Student: The target is a bacterial adhesin, with this sequence: MRRIHLLHGCIALALLAILAPDPARAAEPRMATVAVDIVRASKTPGRTDPRLEKFRLQLADFSFRKYKLLDSTLVTVEEKKTVSVPLEKGRKLRGKSLDITFVKLEPDGRARLKLVIPEVVDTTVSLALDGVVILGGPAIPSGKNGVLFLPVTLVAVK

The starting minibinder is: LINPDVFVYQSLNIGGFNIMLKITDDGKMYQEVPEEKLEKFKKLLEEEGFEVKVKPSKKSLKSKDGEKWYILEPKYKQ

A model of the two together, with the target as the first chain:
Amino acid sequence: MRRIHLLHGCIALALLAILAPDPARAAEPRMATVAVDIVRASKTPGRTDPRLEKFRLQLADFSFRKYKLLDSTLVTVEEKKTVSVPLEKGRKLRGKSLDITFVKLEPDGRARLKLVIPEVVDTTVSLALDGVVILGGPAIPSGKNGVLFLPVTLVAVK
Amino acid sequence: LINPDVFVYQSLNIGGFNIMLKITDDGKMYQEVPEEKLEKFKKLLEEEGFEVKVKPSKKSLKSKDGEKWYILEPKYKQ
């Protein structure tokens, strides 16, 4: 009388048998999803943008008093390919791009990324999932008492 | 080529700590630590898969009370 739900379990088991692995997926190129943020760091006292809470520990290492998120971009980069991220919200970086090359996936799962802003930076790093590298400094200033930070985060690898 | 006025830091979250490794123009990584943190941070980095070279830091010459400082130079194992 109270066992009306027994038939639902049998249907669910049959559906699992139909879902075979797709071998074509194993041959697809590897893809890295990368977040690029443009952040203004200031020595003027003030409230840090709540959208930057994810970087609280990293930003605490610097002596700036206020942080503002100017832009956030998410891109997907195929292994051995390059994607250009425009830096238009970065004032002194207007007209420049961050070129991200996914060099290779390391055996331990880190993504090796080459990061280039022409005439500013050319560096290669290996990031674990959720790993962060921060680009910044006097060469990319942002107004009075301000510096641009560009956190680059590995969000996913497929 | 890194512009000499640019910094690059890689953030590592290991064992509940955030370790900020400065990346030099030649691709090496380093962090300065006081003596009391040396063994702990060296172990955390080694457990993460780094080989860690240790050097004395010139920061020891400027420290109060003779506190000693060291440079940790981690390198990925191959």
């Amino acid at each position: 009388m109270r066992r009306i739900h027994l038939l639902h379990g049998c249907i669910a088991l049959a559906l699992l048998a139909i879902l075979a692995p797709d071998p074509a997926r194993a041959a697809e190129p590897r893809m890295a999803t990368v977040a690029v943020d443009i952040v203004r760091a200031s020595k003027t006292p003030g409230r840090t943008d709540p959208r930057l809470e994810k970087f609280r520990l990293q930003l605490a290492d610097f002596s700036f008093r206020k942080y503002k998120l100017l832009d956030s971009t998410l891109v997907t980069v195929e292994e051995k390919k390059t994607v250009s991220v425009p830096l238009e919200k970065g004032r002194k970086l207007r007209g420049k791009s961050l070129d991200i090359t996914f060099v290779k996936l390391e055996p331990d799962g880190r993504a090796r990324l080459k990061l280039v802003i022409p005439e500013v930076v050319d560096t290669t790093v290996s990031l674990a999932l959720d790993g962060v590298v921060i680009l910044g400094g006097p060469a990319i200033p942002s107004g009075k008492n301000g510096v641009l930070f560009l956190p680059v985060t590995l969000v996913a690898v497929k | 080529l890194i512009n000499p006025d640019v910094f690059v830091y890689q953030s590592l979250n290991i064992g509940g700590f955030n370790i900020m490794l400065k990346i030099t123009d030649d691709g090496k990584m380093y962090q300065e630590v006081p003596e009391e943190k040396l063994e702990k941070f060296k172990k955390l980095l080694e457990e993460e898969g780094f080989e860690v070279k240790v050097k004395p830091s010139k920061k020891s010459l400027k420290s109060k009370d003779g506190e000693k400082w060291y440079i940790l130079e981690p390198k990925y194992k191959q």

All the structures and binding outcomes we discuss are computed, not measured. What happens with the binder mutations Ser11→Trp and Met20→Ile?

Tutor: This variant is predicted to destabilize the complex severely, and it has no reliable pose. In the parent, our starting design, Ser11 hydrogen-bonds to the target's Gln58 and pairs its backbone with Val132, while Met20 rests against the target's Gln58, Asp61 and Phe62. A bulky tryptophan or a branched isoleucine may fit poorly here, but their effects can't be separated.

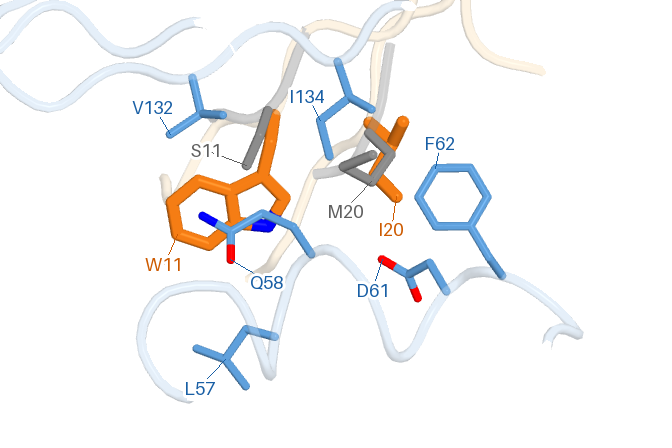
Ser11→Trp and Met20→Ile near the target's Gln58, Asp61, Phe62 and Val132, with old side chains gray, new ones orange and target residues blue. Here and below, any dashes link polar atoms that lie close in one sampled model; some don't hold up in repeat predictions, and the text doesn't count them.

Student: What about Leu1→Ile with Tyr9→Ser?

Tutor: Expect a much weaker binder, again without a dependable pose. The parent's Leu1 makes a backbone hydrogen bond to the target's Asp122. Tyr9 makes one to Ile134 and also lays its ring against the target's Phe62. Serine cannot replace that ring, which makes it the likelier culprit.

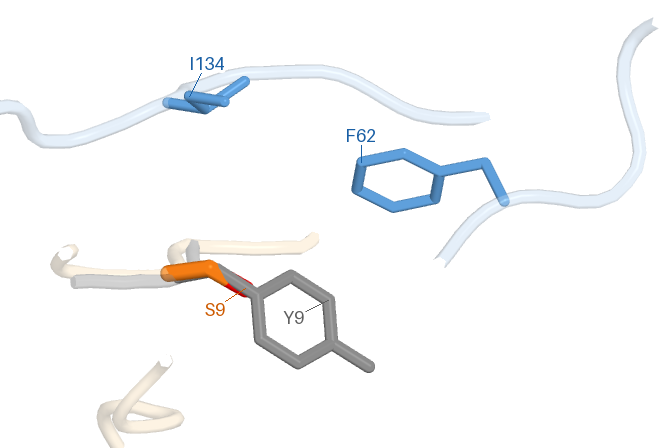
Tyr9→Ser beside the target's Phe62 and Ile134.

Student: And Leu1→Lys with Asn3→Leu?

Tutor: These are expected to enhance affinity, and the variant becomes the parent. Both loop positions keep their backbone bonds, to the target's Asp122 and Val120 respectively. Leu3 now packs against Val120 as well, while the binder's Val6 stops doing so, and the binder's Asn18 gains a hydrogen bond to the target's Leu57 backbone. Leucine plausibly suits a valine neighbor better than polar asparagine does, though either mutation could be responsible.

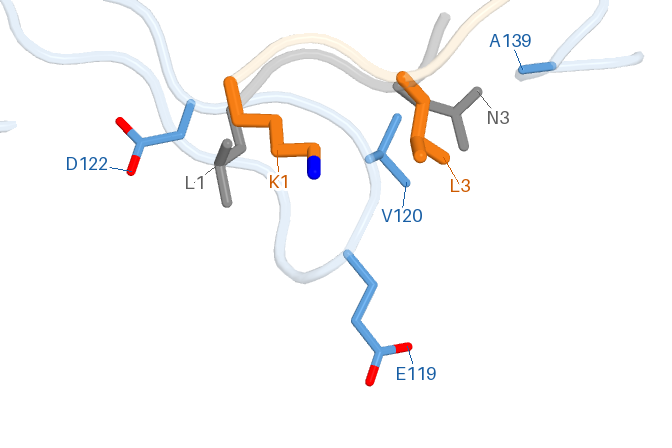
Asn3→Leu and Leu1→Lys near the target's Glu119, Val120 and Asp122.

Student: What does Leu61→Lys do?

Tutor: Predicted affinity is essentially unchanged, so the parent stays. This position lies in the binder's second helix, where neither side chain makes lasting contact with the target.

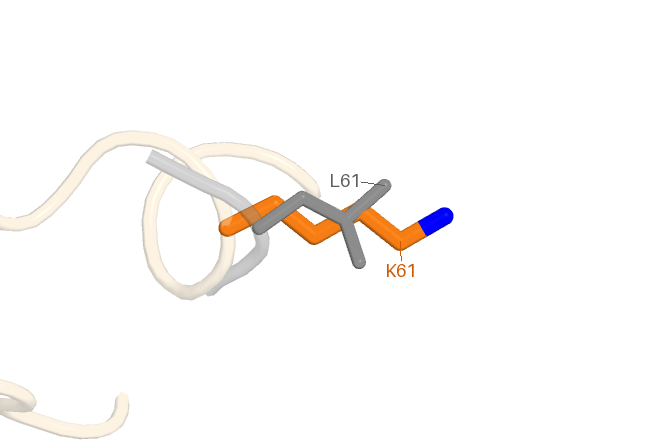
Leu61→Lys, with no target residue close enough to draw.

Student: How about Leu3→Glu, Ile23→Phe and Tyr76→Trp together?

Tutor: The combination is expected to reduce affinity. The partners on the target stay the same: Val120 for position 3, Val125 for position 23 and Arg110 for position 76. The contacts therefore don't explain the loss. A charged glutamate against valine may be unfavorable, or the larger rings may fit less well.

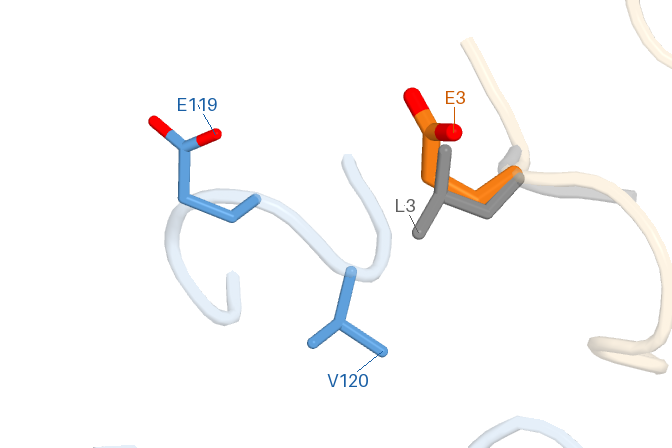
Leu3→Glu beside the target's Glu119 and Val120.

Student: What comes of Asp5→Glu with Phe7→Met?

Tutor: They are predicted to destabilize the complex greatly. Phe7, in the binder's first strand, nestles against the target's Phe62, Leu135, Gly136, Gly137 and Phe149. Methionine keeps the backbone bond to Gly136 but loses all that packing. Glu5 trades contact with the target's Pro138 for packing and a backbone bond with Ala139. I suspect the missing ring, since a flat aromatic can lie close over glycines while meeting other phenylalanines.

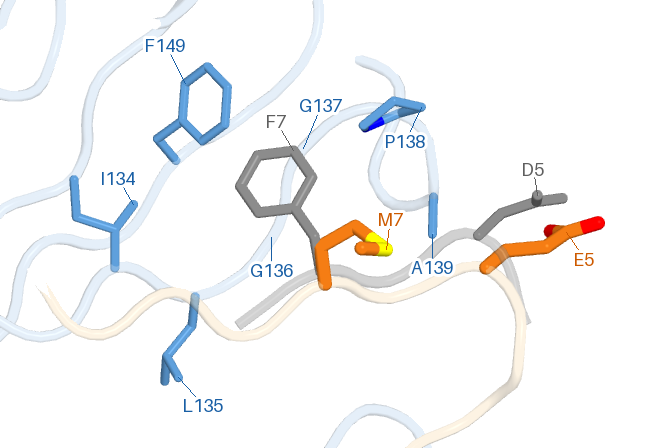
Phe7→Met and Asp5→Glu near the target's Leu135, Gly136, Gly137, Pro138, Ala139 and Phe149.

Student: Suppose we combine Leu3→Met, Tyr9→Arg and Met20→Ile?

Tutor: That variant is expected to be a far weaker binder, and its placement is too uncertain to read. In the parent, Leu3 touches the target's Val120, and both Tyr9 and Met20 lean on the target's Phe62. Changing them together may disrupt this hydrophobic cluster, especially with a charge in place of the ring.

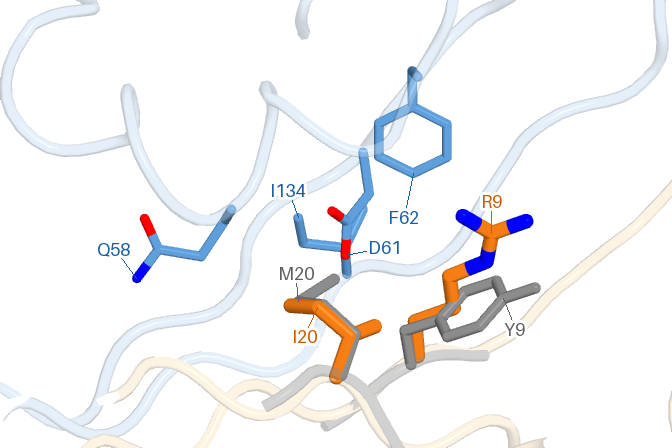
Tyr9→Arg and Met20→Ile near the target's Gln58, Asp61, Phe62 and Ile134.

Student: What about Asp5→Gly alone?

Tutor: It is predicted to stabilize the complex, so it is carried into the parent. Asp5 packs against the target's Pro138, whereas Gly5 forms a backbone hydrogen bond with Ala139. The binder's Ser11 also picks up contact with the target's Val132. Glycine's flexibility may let the loop settle against the target, and shedding the charge could help too.

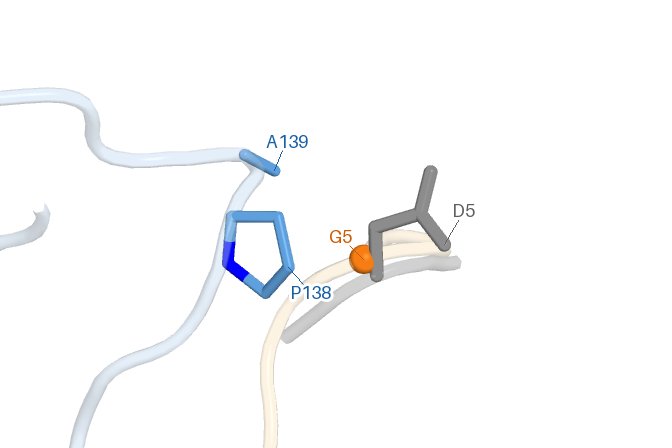
Asp5→Gly beside the target's Pro138 and Ala139.

Student: How does Asn18→Leu fare?

Tutor: Affinity is expected to stay about level, and we keep the parent. Leucine, in the second strand, still packs against the target's Leu57 and Gln58 but cannot make asparagine's hydrogen bond to the Leu57 backbone. The binder's Ser11 also loses its packing against Val132. Either these contacts matter little or the greasier side chain compensates.

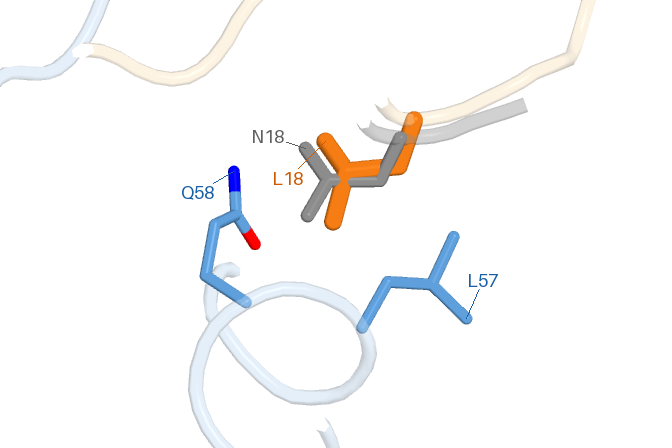
Asn18→Leu beside the target's Leu57 and Gln58.

Student: And if Phe17→Val accompanies Asn18→Leu?

Tutor: Again the prediction shows no real change in affinity, so neither is adopted. Leu18 keeps the packing and gives up the hydrogen bond, as before. Position 17 has no persistent target contact with either side chain, which probably explains its tolerance.

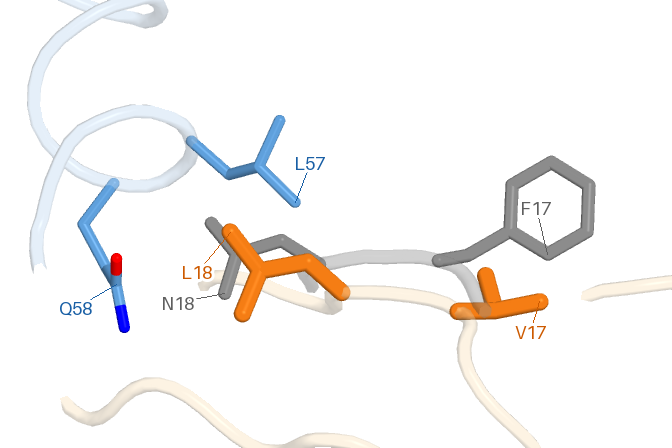
Asn18→Leu and Phe17→Val, with the target's Leu57 and Gln58.

Student: What is the effect of Ser11→Tyr?

Tutor: It is predicted to destabilize the complex. The backbone bond to the target's Val132 survives, and both Tyr11 and Phe7 now reach the target's Ile134, but the hydrogen bond to Gln58 goes. The binder's Asn18 and Met20 also lose contact with Gln58, and Met20 with Phe62. The ring seems to crowd its neighbors away from the target's helix.

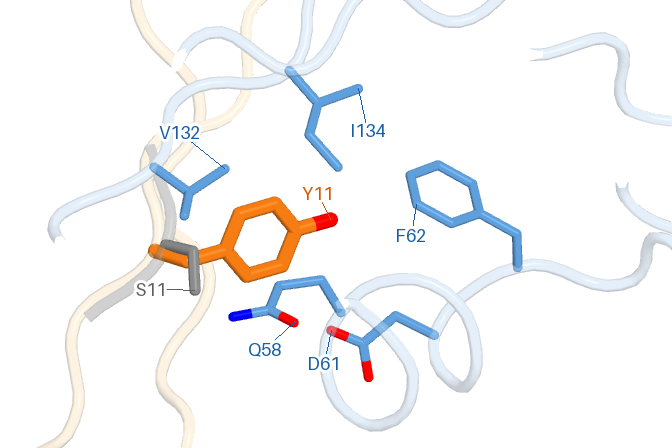
Ser11→Tyr among the target's Gln58, Phe62, Val132 and Ile134.

Student: What about Pro4→Gly, Phe7→Val and Tyr9→Leu?

Tutor: A large drop in affinity is expected, with no trustworthy pose. The parent's Pro4 only grazes the target's Ala139, but Phe7 and Tyr9 both pack against the target's Phe62. The replacements are still hydrophobic at 7 and 9, so size and aromatic shape may matter there. Glycine could also loosen the loop.

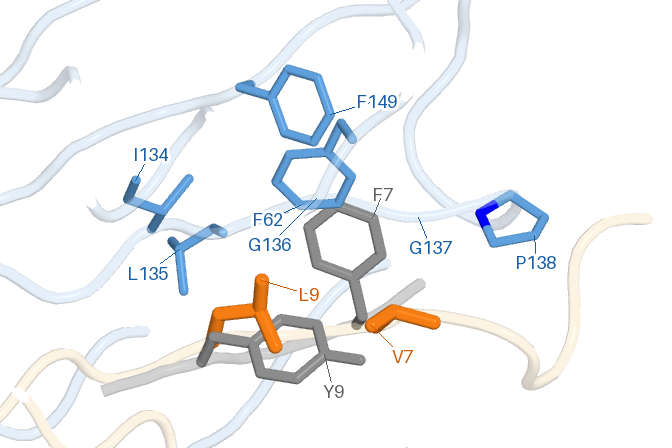
Phe7→Val and Tyr9→Leu near the target's Phe62, Ile134, Gly136 and Phe149.

Student: How do Gly5→Trp, Val6→Ile and Asn18→His work out?

Tutor: Together they give what is expected to be a much weaker binder. Trp5 loses glycine's backbone bond to the target's Ala139 and only brushes Gly136, while position 6 shifts from the target's Ile140 to Ala139. His18 preserves asparagine's contacts. That points toward the loop, where tryptophan may be too large.

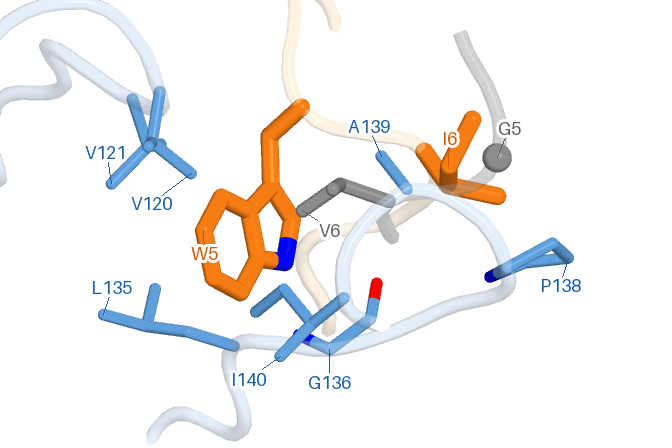
Gly5→Trp and Val6→Ile near the target's Gly136, Ala139 and Ile140, with the old binder laid onto the new pose.

Student: And Val6→Ile with Tyr9→Phe?

Tutor: The complex is predicted to be about as stable as the parent's, so the parent stands. Ile6 keeps the target's Ile140 and adds Val120 and Ala139, with no net benefit. Phe9 retains the packing on Phe62 and the backbone bond to Ile134, suggesting that tyrosine's hydroxyl is dispensable. Ile6 being tolerated here also strengthens my suspicion of Trp5.

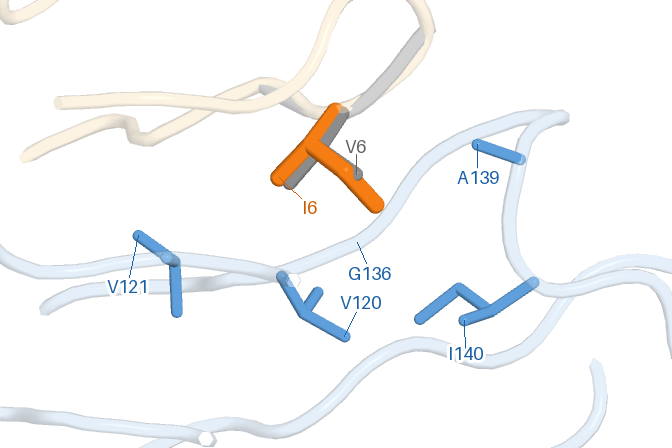
Val6→Ile near the target's Val120, Ala139 and Ile140.

Student: What follows from Lys1→Glu, Leu3→Ile and Gln10→Tyr?

Tutor: They are expected to reduce affinity sharply, and no convincing pose emerges. The parent's Gln10 hydrogen-bonds to the target's Ser126 backbone and packs against Leu127, an arrangement tyrosine may be unable to copy. Glu1 would also put a negative charge near the target's Asp122, and Ile3 changes the shape facing Val120. Any of these could contribute.

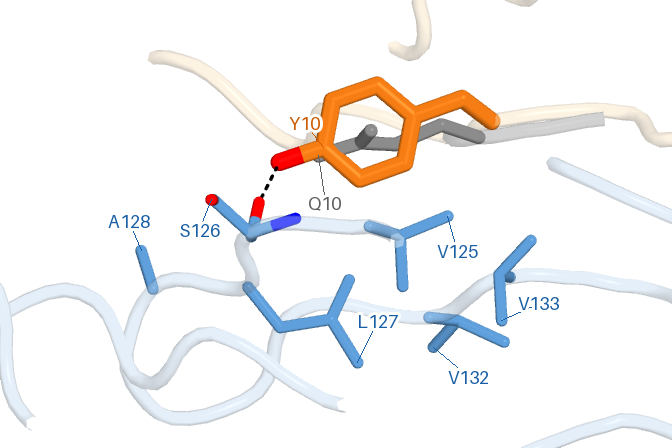
Gln10→Tyr near the target's Val125, Ser126 and Leu127.

Student: What about Gln10→Arg by itself?

Tutor: This is expected to be a weaker binder. Arginine still touches the target's Leu127 but loses the hydrogen bond to the Ser126 backbone, and the binder's Ile23 comes away from the target's Val125. Glutamine's neutral amide appears to have the right reach for that backbone.

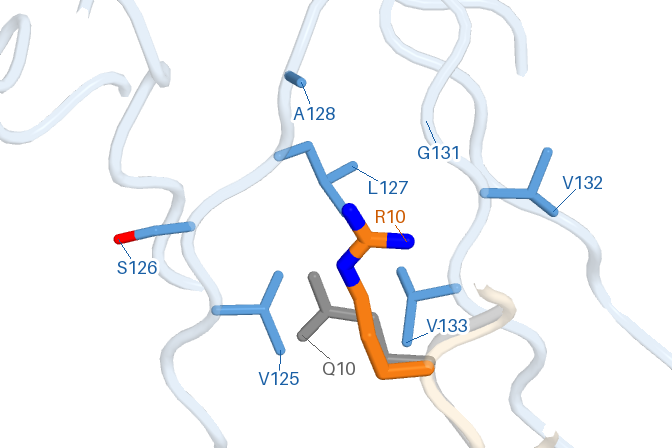
Gln10→Arg near the target's Val125, Ser126 and Leu127.

Student: And Ser11→Arg?

Tutor: The predicted result is a strongly destabilized complex. Arginine keeps the backbone bond to the target's Val132 and still touches Gln58, but no longer hydrogen-bonds to it. The binder's Phe7 exchanges the target's Leu135 for Pro138, Val6 gains Val120, Asn18 loses Gln58, and Met20 loses Phe62. As with tyrosine, a large side chain here seems to displace the surrounding interface.

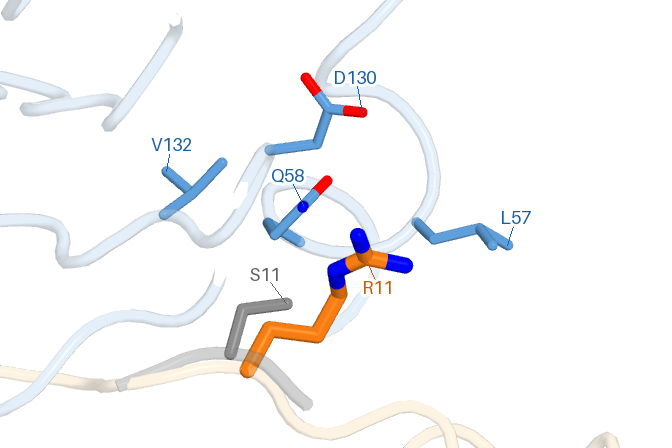
Ser11→Arg near the target's Leu57, Gln58, Asp130 and Val132.

Student: What do Val8→Leu, Asn18→Gln and Tyr76→Gln do?

Tutor: Affinity is expected to fall steeply. Leu8 keeps the target's Thr123 and Leu135 and adds Val133, and Val6 gains Leu135, but the binder's Ile23 loses Val125. Gln76 only skims the target's Asp108 and Arg110, where tyrosine packs against Arg110. Gln18 drops the hydrogen bond to Leu57, but so does the tolerated Leu18. Extra bulk at 8 or the missing ring at 76 is therefore a likelier cause.

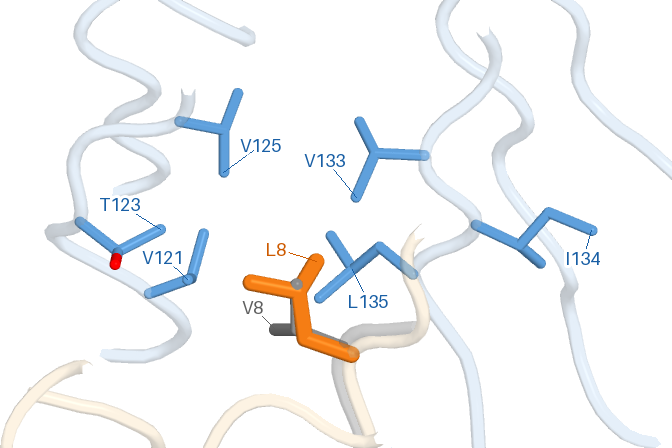
Val8→Leu among the target's Thr123, Val125, Val133 and Leu135.

Student: How about Asn13→Leu, Leu38→Ala and Phe50→Met?

Tutor: This variant is predicted to stabilize the complex and becomes the parent. Asn13 hardly reaches the target's Leu57 and Gln58, whereas Leu13 packs against Leu57. The binder's Ser11 loses its packing against Val132. Positions 38 and 50 make no sustained target contact before or after. The leucine pairing is a plausible explanation, though the other mutations could act through the binder's fold.

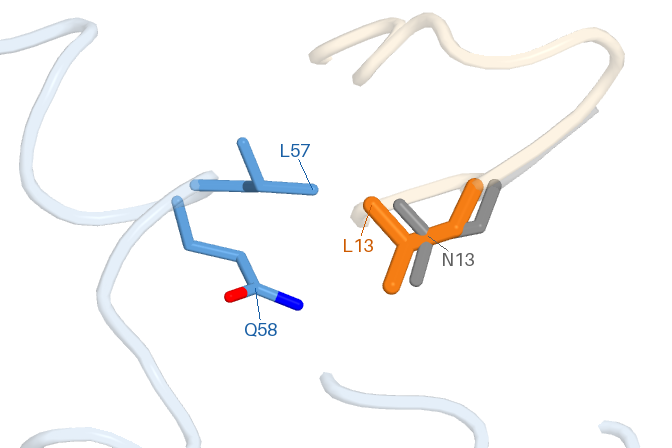
Asn13→Leu beside the target's Leu57 and Gln58.

Student: Which design is best overall?

Tutor: That last variant, which is expected to be a much stronger binder than the starting design and has a confidently predicted interface. It carries Leu1→Lys, Asn3→Leu, Asp5→Gly, Asn13→Leu, Leu38→Ala and Phe50→Met.

Its sequence is: KILPGVFVYQSLLIGGFNIMLKITDDGKMYQEVPEEKAEKFKKLLEEEGMEVKVKPSKKSLKSKDGEKWYILEPKYKQ

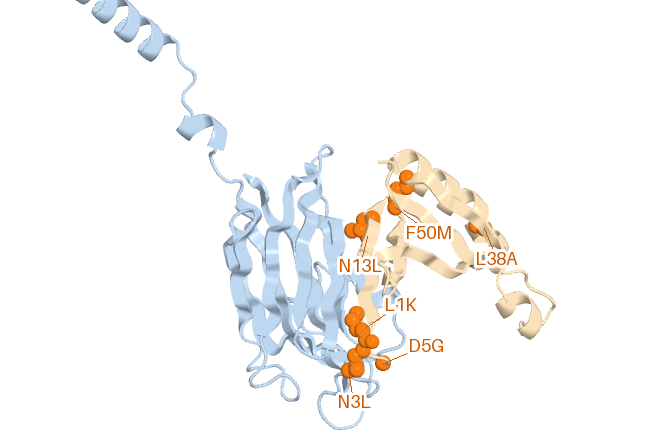
The final complex, with the target pale blue, the binder pale orange and side chains that differ from the start as orange spheres.

Student: So what does this target want from a binder?

Tutor: The predictions favor a strand whose backbone pairs with the target's Gly136, Ile134 and Val132, through binder positions 7, 9 and 11. The loop before it adds backbone bonds to the target's Asp122, Val120 and Ala139.

The clearest side-chain preferences on the binder, shown by single mutations, are flexible glycine at 5, glutamine at 10 for the target's Ser126 backbone, and small, polar serine at 11 for the target's Gln58. Combined mutations suggest phenylalanine at 7 and tyrosine or phenylalanine at 9, both against the target's Phe62. They also support leucine at 3 and 13, facing the target's Val120 and Leu57, and more tentatively keeping Lys1, Val8, Met20, Ile23 and Tyr76. Binder positions 6, 17, 18 and 61 tolerate some change.

The predictions argue against large side chains at 11, arginine at 10 and, less directly, bulk at 5 or losing either ring at 7 and 9. Added contacts alone don't ensure better predicted affinity, particularly when they come at the expense of a neighbor's fit.